# Designing an antibody Fv against an ACT domain-containing protein from *Aestuariispira*

Target sequence, whose residues are cited without a prefix: MACFSVHAKSDPGSLPRVLEPFAKRGLVPAQVHVTRDRDDNGLLQIDLQMADMDLDTATTIGRSLNQIFGIQSVLVSEKVTG

Starting Fv, with heavy (H:) and light (L:) chains each numbered sequentially: VH: QVQLQQSGAELARPGASVKLSCKATGYTSTNSLLQWVKQRPGQGMEWIGAINTNNGYQRYTQKFKGKATLTADKSSSTAFMQLRSLASEDSAVYYCAREDLNGAIDIIDYWGQGTTLTVSS VL: QAVVTQESALTTSPGETVTLTCRSSTGAVTFGHNANWVQEKPDHLFTGLIGGTSERLPGVPARFSGSLIGDKAALTITGAQTEDEAIYFCALDLGITWVFGGGTKLTVL

Backbone model:
């Protein structure tokens, strides 16, 4: 299972912009969790989990996400099932 | 060599509909979007929307929702744009262009030759 | 609604360096806006030049380069040639839509 941890600027367009690379490719996340950080930084934490995604695809999408306006950081990782 | 071949010029009356086509040849891509763009003489270009010919994903600019309908035939690598309720402001050259999704950077790399639509009474 | 602004016209001479700019009404242009530059020559011949702000597409002459300058995306032609006379459009990726500028008509005399 591929996991994406995205820190984004807390503005109305950030969540749609993060979802678009997946939608463009016909990919539907297994889970999406969004937490609005009310601390000093005003950030959105967006965690996405993708079932049955290979590492090459996850890496490509992670790099694409990291280039989007308003994205401050992207971490791509793999969660072992079982 | 990738080429985007668009259908020929169209002449239409106000209120009619037209269906424009864009066929990709020389390369079959499962990770690309076909963009549709409108250019009127003396004016800039307007992005209409995009369609992924493999999975049916589509997106429209708000202005063109209800005006344009994007479809695709996966087996022939052909995308279509239907414009309905034609009016004089729909007279333009319409382009398709490919956005490659295989890299980390999404790039518009190939353009069709354009289809001229004339709407006259 | 976002507006992308380009110079309406620029004139240069063969051998000169010219820079075209692309500004967004939404604020500073960043690499995340994925600026694309497209050349239109007579008879509606469109050729992609630059994507991802600075990535030259295959077959595009090395004299074309893309960058960010201040708050704008920029297309620089180093050593302009007469065949570079064309209209140049920039397009910015605003995440779910592309927005094109009005185009810059470059005259090379």
């Amino acid at each position: 299972m591929a996991c994406f941890s995205v820190h984004a600027k807390s503005d109305p367009g950030s969540l749609p912009r993060v979802l678009e690379p997946f939608a463009k490719r016909g990919l539907v996340p297994a889970q999406v969790h969004v937490t609005r950080d009310r601390d000093d930084n005003g950030l959105l934490q967006i965690d996405l989990q993708m079932a049955d995604m290979d590492l090459d695809t996850a890496t490509t999408i992670g790099r694409s996400l990291n280039q989007i306006f308003g994205i401050q950081s992207v971490l791509v990782s793999e969660k072992v099932t079982g | 060599q990738v080429q985007l071949q668009q259908s020929g010029a169209e002449l239409a009356r106000p209120g009619a509909s037209v269906k424009l086509s864009c066929k990709a040849t020389g390369y079959t891509s499962t990770n690309s979007l076909l963009q549709w763009v409108k250019q009127r003489p003396g004016q800039g270009m307007e992005w209409i929307g995009a369609i992924n010919t493999n999975n049916g994903y589509q997106r429209y600019t708000q202005k063109f929702k209800g005006k344009a309908t994007l479809t695709a035939d996966k087996s022939s690598s052909t995308a279509f744009m239907q414009l309905r309720s034609l009016a004089s402001e729909d007279s333009a050259v319409y382009y398709c262009a490919r956005e490659d999704l295989n890299g980390a950077i999404d790039i518009i790399d190939y353009w069709g030759q354009g289809t001229t639509l004339t709407v006259s009474s | 609604q976002a507006v992308v602004t380009q110079e309406s016209a620029l004139t240069t001479s063969p051998g000169e360096t010219v820079t075209l700019t692309c500004r967004s009404s939404t604020g500073a242009v960043t690499f995340g806006h994925n600026a694309n530059w497209v050349q239109e020559k007579p008879d509606h011949l469109f050729t992609g030049l630059i994507g991802g702000t600075s990535e030259r597409l295959p077959g595009v002459p090395a004299r074309f380069s893309g960058s960010l300058i201040g708050d704008k995306a920029a297309l620089t032609i180093t050593g302009a040639q007469t065949e570079d006379e064309a209209i140049y459009f920039c397009a910015l990726d605003l995440g779910i839509t592309w927005v094109f500028g009005g185009g810059t008509k470059l005259t090379v005399l």

All structures and binding effects described here are computed predictions, and none has been measured.

## Glycine in place of H:Ala104, valine in place of L:Leu57

The modelled interaction gets stronger, and this mutant becomes the parent sequence. H:Ala104 rests against Arg63, whereas glycine hydrogen-bonds through its backbone to Ser64. Neighbouring H:Gly103 gains a backbone hydrogen bond to Arg63, although H:Asp106 loses its salt bridge to Arg25. Removing the methyl group may let CDR-H3 settle against the target helix. Neither residue at L:57 makes a lasting contact, so its contribution is unclear.

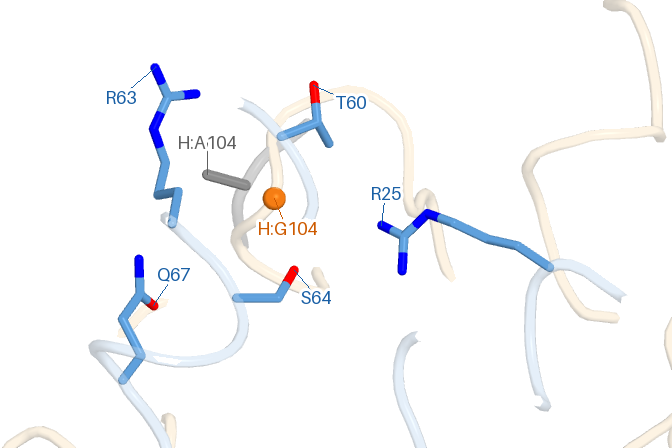
Glycine in place of H:Ala104 near Arg63 and Ser64, with the old side chain gray, the new residue orange and target residues blue. These views use one predicted model apiece and draw its polar contacts as dashes; some don't hold up in repeat predictions, and the text doesn't count them.

## Alanine in place of H:Asn54, glutamate in place of L:Asp93, leucine in place of L:Ile96

The modelled interface improves, so all three mutations are carried forward. L:Asp93 has no steady partner, but glutamate, one carbon longer, forms a salt bridge with Lys24. L:Leu96 keeps the isoleucine's contact with Glu20 and also meets Lys24, while H:54 stays off the target. The pose shifts, moving the H:Asn52 hydrogen bond from the backbone of Lys24 to that of Arg25. Better enclosure of Lys24 plausibly explains the gain.

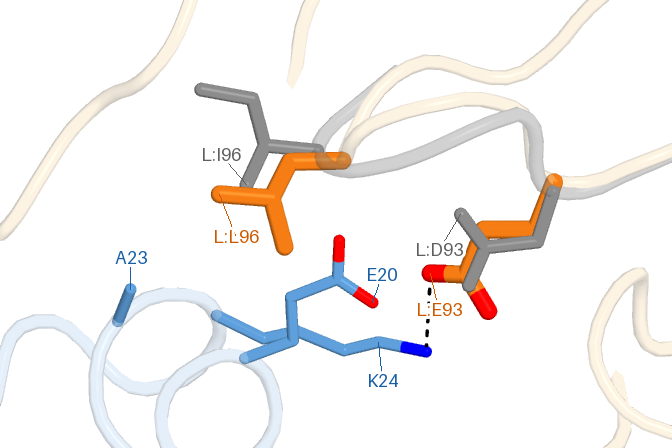
Leucine in place of L:Ile96 and glutamate in place of L:Asp93 beside Glu20, Ala23 and Lys24, with the old binder laid onto the new pose.

## Tryptophan in place of H:Asn52, threonine in place of H:Gly104, serine in place of L:Asn34

This mutant has a weaker modelled interaction than the parent sequence. Tryptophan lies against Arg25 without the asparagine's hydrogen bond to its backbone. Threonine gives up the bond to Ser64, only grazing that residue and Gln67, and serine loses a faint contact with Lys24. New packing elsewhere apparently cannot make up for the hydrogen bonds.

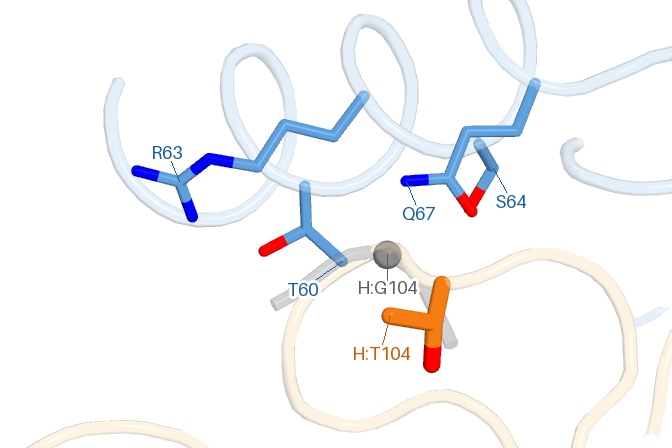
Threonine in place of H:Gly104, with Thr60, Arg63, Ser64 and Gln67.

## Leucine in place of H:Asn55, tyrosine in place of L:Leu96

Here the modelled interface deteriorates sharply. H:Leu55 touches Arg25 and Gly26, but its hydrocarbon side chain cannot replace the amide's bond to the Arg25 backbone. The bulkier L:Tyr96 keeps Glu20 while leaving Lys24 for Pro16. Both mutations may loosen the hold on the Lys24–Arg25 segment.

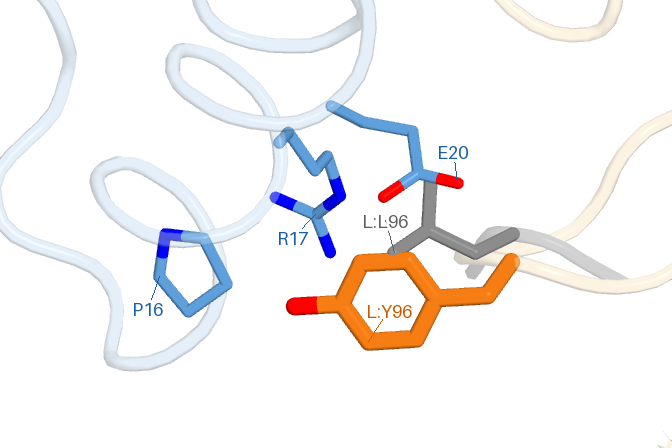
Tyrosine in place of L:Leu96 near Pro16, Arg17 and Glu20, with the old binder laid onto the new pose.

## Isoleucine in place of H:Leu33, phenylalanine in place of H:Leu101, aspartate in place of L:Gly95

The modelled interaction gets much weaker. Isoleucine still meets Lys24, while phenylalanine trades the leucine's contact with Arg25 for Thr60 and Arg63. L:Gly95 skims Glu20; aspartate finds no partner and may be repelled by that acid. Since H:Asp106 actually regains its salt bridge to Arg25, the contacts do not explain so large a decline.

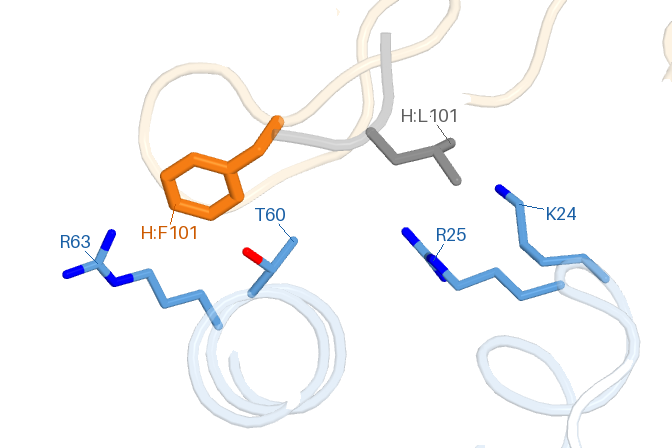
Phenylalanine in place of H:Leu101, with Lys24, Arg25, Thr60 and Arg63.

## Glutamine in place of both H:Arg59 and H:Gly104

A marked deterioration of the modelled interface follows. H:Arg59 lies along Lys24 and hydrogen-bonds to its backbone, whereas the shorter glutamine merely brushes Glu20. H:Gln104 packs against and bonds to Arg63, replacing the bond to Ser64. The pose shifts, and H:Asn52 and H:Asn55 both release the Arg25 backbone, which probably outweighs the new contacts.

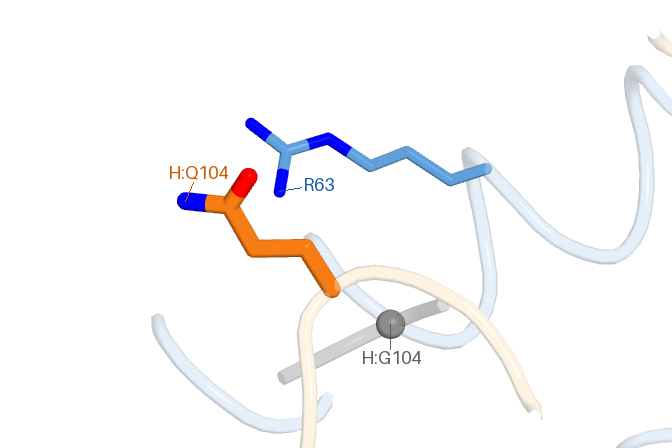
Glutamine in place of H:Gly104 beside Arg63, with the old binder laid onto the new pose.

## Asparagine in place of H:Leu101, aspartate in place of both H:Gly103 and L:Gly32

With these mutations the modelled interaction gets stronger, and the mutant becomes the parent sequence. Where leucine leans on Arg25, H:Asn101 sits against Thr60 and hydrogen-bonds to Ser64. L:Gly32 has no lasting contact, but aspartate pairs with Arg17 and bonds to the Phe69 backbone. H:Asp103 remains peripheral, grazing Arg63 and Gln67.

Elsewhere, H:Asn31 bonds to Thr60, H:Tyr57 packs against Arg25, and H:Asp106 recovers its salt bridge to Arg25. Polar side chains seem well matched to this basic, hydroxyl-bearing surface, though no mutation can be credited alone.

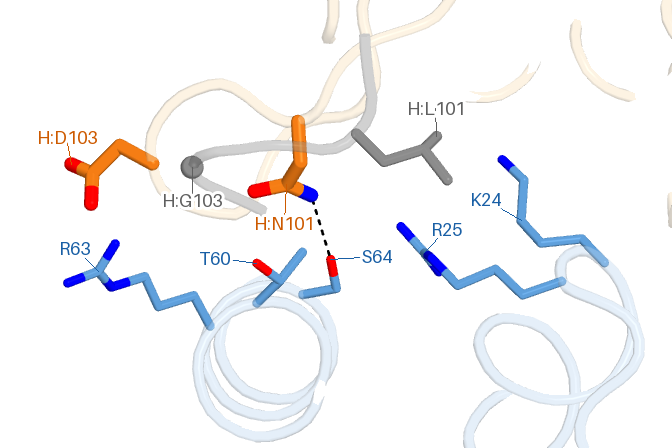
Asparagine in place of H:Leu101 and aspartate in place of H:Gly103, with Arg25, Thr60, Arg63 and Ser64.

## Glycine in place of H:Thr30, asparagine in place of H:Leu33, glutamate in place of H:Arg59

The modelled interface deteriorates severely. Asparagine bonds to the Lys24 backbone but gives up the leucine's packing against Lys24 and Arg25. Glutamate loses the arginine's hold on Lys24, and glycine loses a slight touch on Thr57. H:Asn31 and H:Asn52 also let go of Thr60 and Arg25, respectively. An acid evidently does not find a partner merely because the surface is basic.

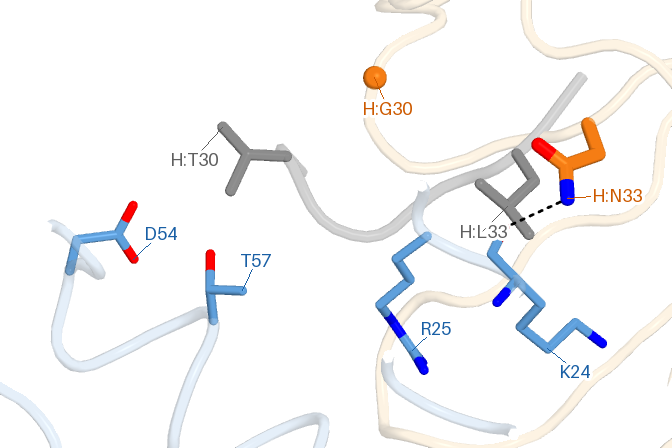
Asparagine in place of H:Leu33 and glycine in place of H:Thr30, with Lys24, Arg25, Asp54 and Thr57.

## Tryptophan in place of H:Tyr57, asparagine in place of H:Gly104

The result is a far weaker modelled interaction. Tryptophan covers Arg25 and Gly26 as tyrosine does, but H:Asn104 loses the bond to Ser64 and makes no steady contact. In the same loop, H:Asn101 leaves Thr60 and Ser64, and H:Ile105 leaves Gln67. This pattern suggests that the added side chain at H:104 unsettles CDR-H3.

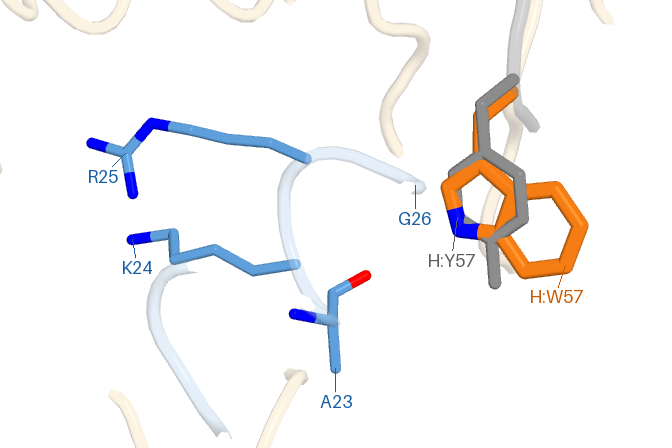
Tryptophan in place of H:Tyr57, with Ala23, Lys24, Arg25 and Gly26.

## Asparagine in place of H:Arg59, serine in place of both H:Asn101 and L:Asp32

Relative to the parent sequence, the modelled interface deteriorates. H:Asn59 no longer reaches Lys24. H:Ser101 loses the bond to Ser64 and only skims Arg25 and Thr60, while uncharged L:Ser32 engages neither Arg17 nor Phe69. All the replacements are polar but shorter, so reach probably matters alongside polarity.

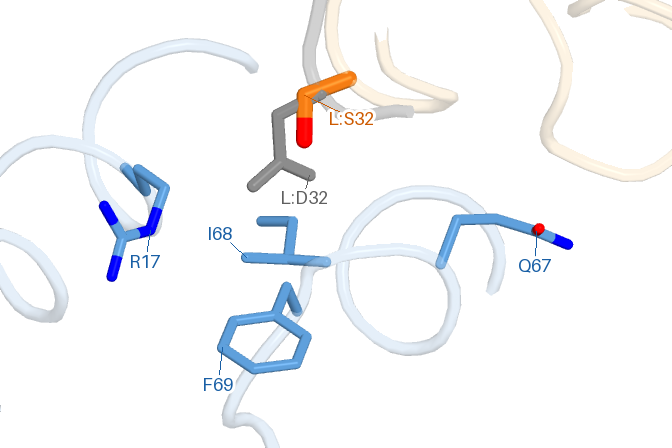
Serine in place of L:Asp32, with Arg17, Gln67, Ile68 and Phe69.

## Serine in place of H:Leu33, glycine in place of H:Arg59

The modelled interaction gets weaker. Neither small residue keeps a steady contact, removing the leucine's packing against Lys24 and Arg25 and the arginine's hold on Lys24. H:Asn52 also loses the Arg25 backbone. Lysine and arginine have hydrocarbon stems beneath their charges, and these likely benefit from nonpolar cover.

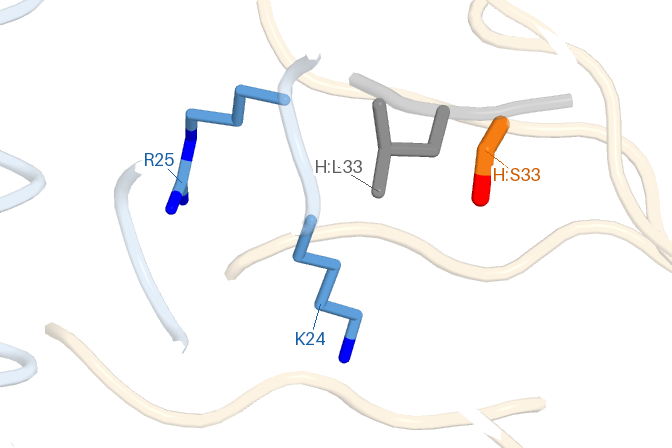
Serine in place of H:Leu33 beside Lys24 and Arg25.

## Tyrosine in place of H:Asn31, lysine in place of L:Glu93

This pair makes the modelled interaction much weaker. Lysine replaces the salt bridge to Lys24 with a nearby like charge, a probable source of repulsion. Tyrosine abandons the asparagine's hydrogen bond to Thr60 and lies against Lys24 and Arg25. The pose shifts, taking H:Tyr57 off Arg25 and Gly26.

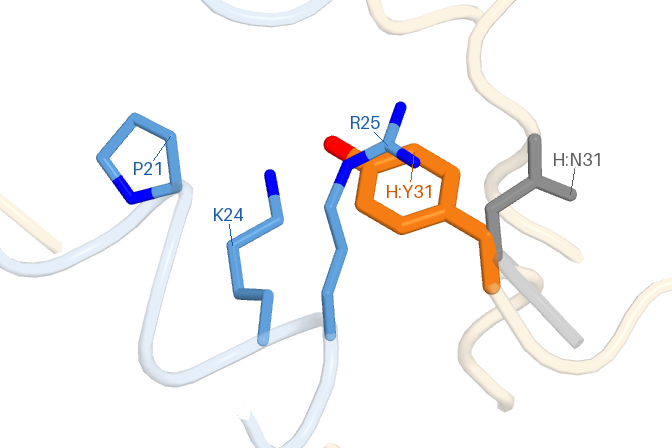
Tyrosine in place of H:Asn31 near Pro21, Lys24 and Arg25, with the old binder laid onto the new pose.

## Glutamate in place of H:Asn55, glutamine in place of H:Asp103, asparagine in place of L:Gly95

In this mutant the modelled interface deteriorates. Glutamate rests against Leu27 and loses the bond to the Arg25 backbone; like the leucine tried earlier, it lacks asparagine's hydrogen-bond donor, which may be what this position needs. H:Gln103 grazes Arg63 and Gln67 as aspartate does. L:Asn95 loses the light touch on Glu20, and adjacent L:Leu96 leaves Ala23.

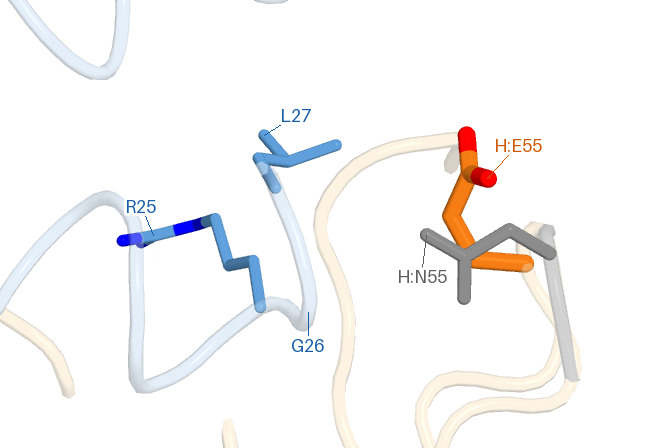
Glutamate in place of H:Asn55, with Arg25, Gly26 and Leu27.

## Histidine in place of H:Thr30, tyrosine in place of H:Arg59, serine in place of H:Asp106

The modelled interaction gets far weaker, and the complex cannot be placed reliably, so the new contacts are unknown. In the parent sequence, H:Thr30 only brushes Thr57, but H:Arg59 holds Lys24 and H:Asp106 pairs with both Lys24 and Arg25. Removing that arginine and acid together plausibly undermines the centre of the interface.

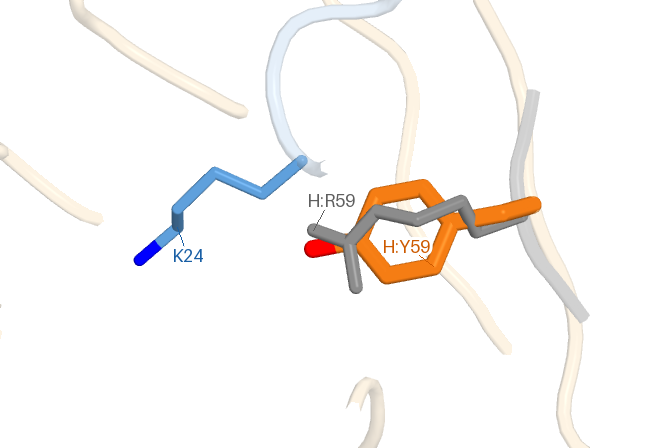
Tyrosine in place of H:Arg59 near Lys24, with the mutant laid onto the parent's pose.

## Glutamine in place of H:Asn31, arginine in place of both H:Asp106 and L:Gly95

The modelled interface deteriorates greatly, leaving no trustworthy binding arrangement. The mutations replace the asparagine bonded to Thr60, the glycine beside Glu20 and the acid paired with Lys24 and Arg25. Reversing the charge at H:106 would be expected to repel those basic residues, but without a reliable structure this remains an inference.

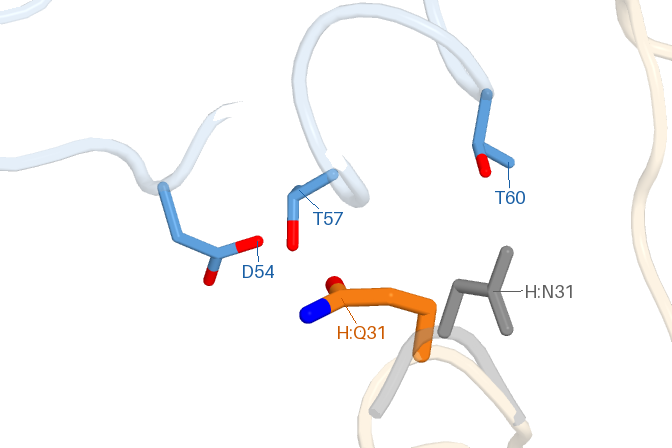
Glutamine in place of H:Asn31 near Asp54, Thr57 and Thr60, with the mutant laid onto the parent's pose.

## Isoleucine in place of H:Asn31, tyrosine in place of H:Arg59, proline in place of H:Gly104

A much weaker modelled interaction results. Isoleucine loses Thr60, and tyrosine retains packing against Lys24 without the bond to its backbone. Proline keeps the backbone bond to Ser64 and touches Arg63, yet H:Asn101 leaves Thr60 and Ser64, bonding through its backbone to Arg25 instead. Preserving the H:104 bond is evidently insufficient when the surrounding polar contacts go.

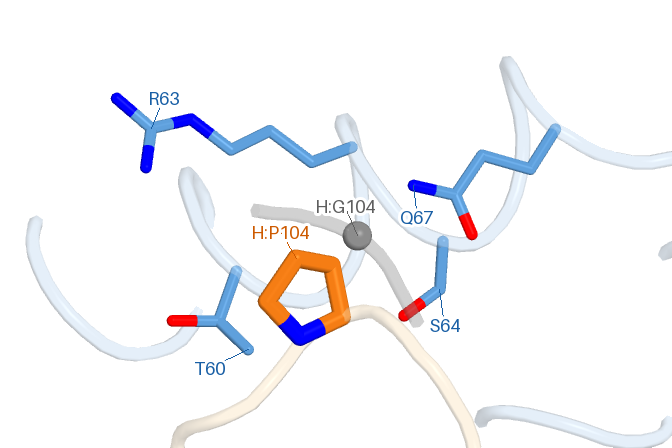
Proline in place of H:Gly104, with Thr60, Arg63, Ser64 and Gln67.

## The resulting design

The best design carries H:Ala54, H:Asn101, H:Asp103, H:Gly104, L:Asp32, L:Val57, L:Glu93 and L:Leu96. Its modelled interaction is far stronger than that of the starting Fv, and its interface is predicted with confidence.

Final sequence: VH: QVQLQQSGAELARPGASVKLSCKATGYTSTNSLLQWVKQRPGQGMEWIGAINTANGYQRYTQKFKGKATLTADKSSSTAFMQLRSLASEDSAVYYCAREDNNDGIDIIDYWGQGTTLTVSS VL: QAVVTQESALTTSPGETVTLTCRSSTGAVTFDHNANWVQEKPDHLFTGLIGGTSERVPGVPARFSGSLIGDKAALTITGAQTEDEAIYFCALELGLTWVFGGGTKLTVL

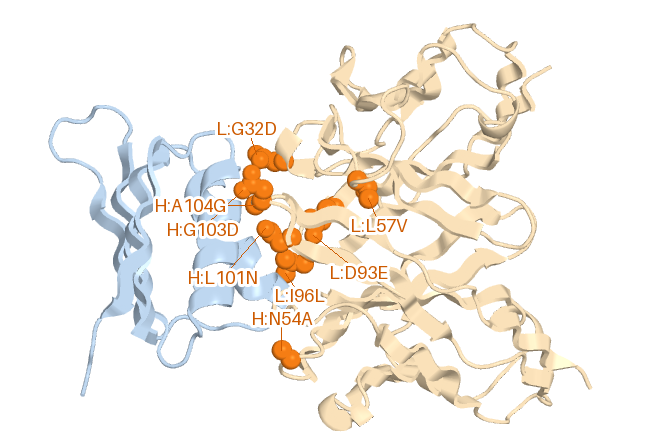
The whole final complex, with the target pale blue, the binder pale orange and side chains that differ from the start as orange spheres.

## What this target wants from a binder

Because mutations were tested in groups, each preference is an inference. Above all, the predictions favor surrounding Lys24 and Arg25 in three ways. Acids at H:99, H:106 and L:93 meet their charges. Leucines at H:33 and L:96 and tyrosine at H:57 pack against them and their neighbours. H:Asn52, H:Asn55 and H:Arg59 hydrogen-bond to their backbone.

Along the helix from Thr60 to Gln67, the predictions favor asparagine at H:31 and H:101 and glycine at H:104, with H:Ile105 against Gln67. Aspartate at L:32 extends the interface to Arg17 and Phe69.

The predictions disfavor positive charge at L:93 or H:106, trading hydrogen-bonding asparagines for bulky hydrophobic groups, and replacing H:Leu33 or H:Arg59. Every mutant that adds a side chain to H:Gly104 or L:Gly95 also fares worse, so both are best kept as glycine.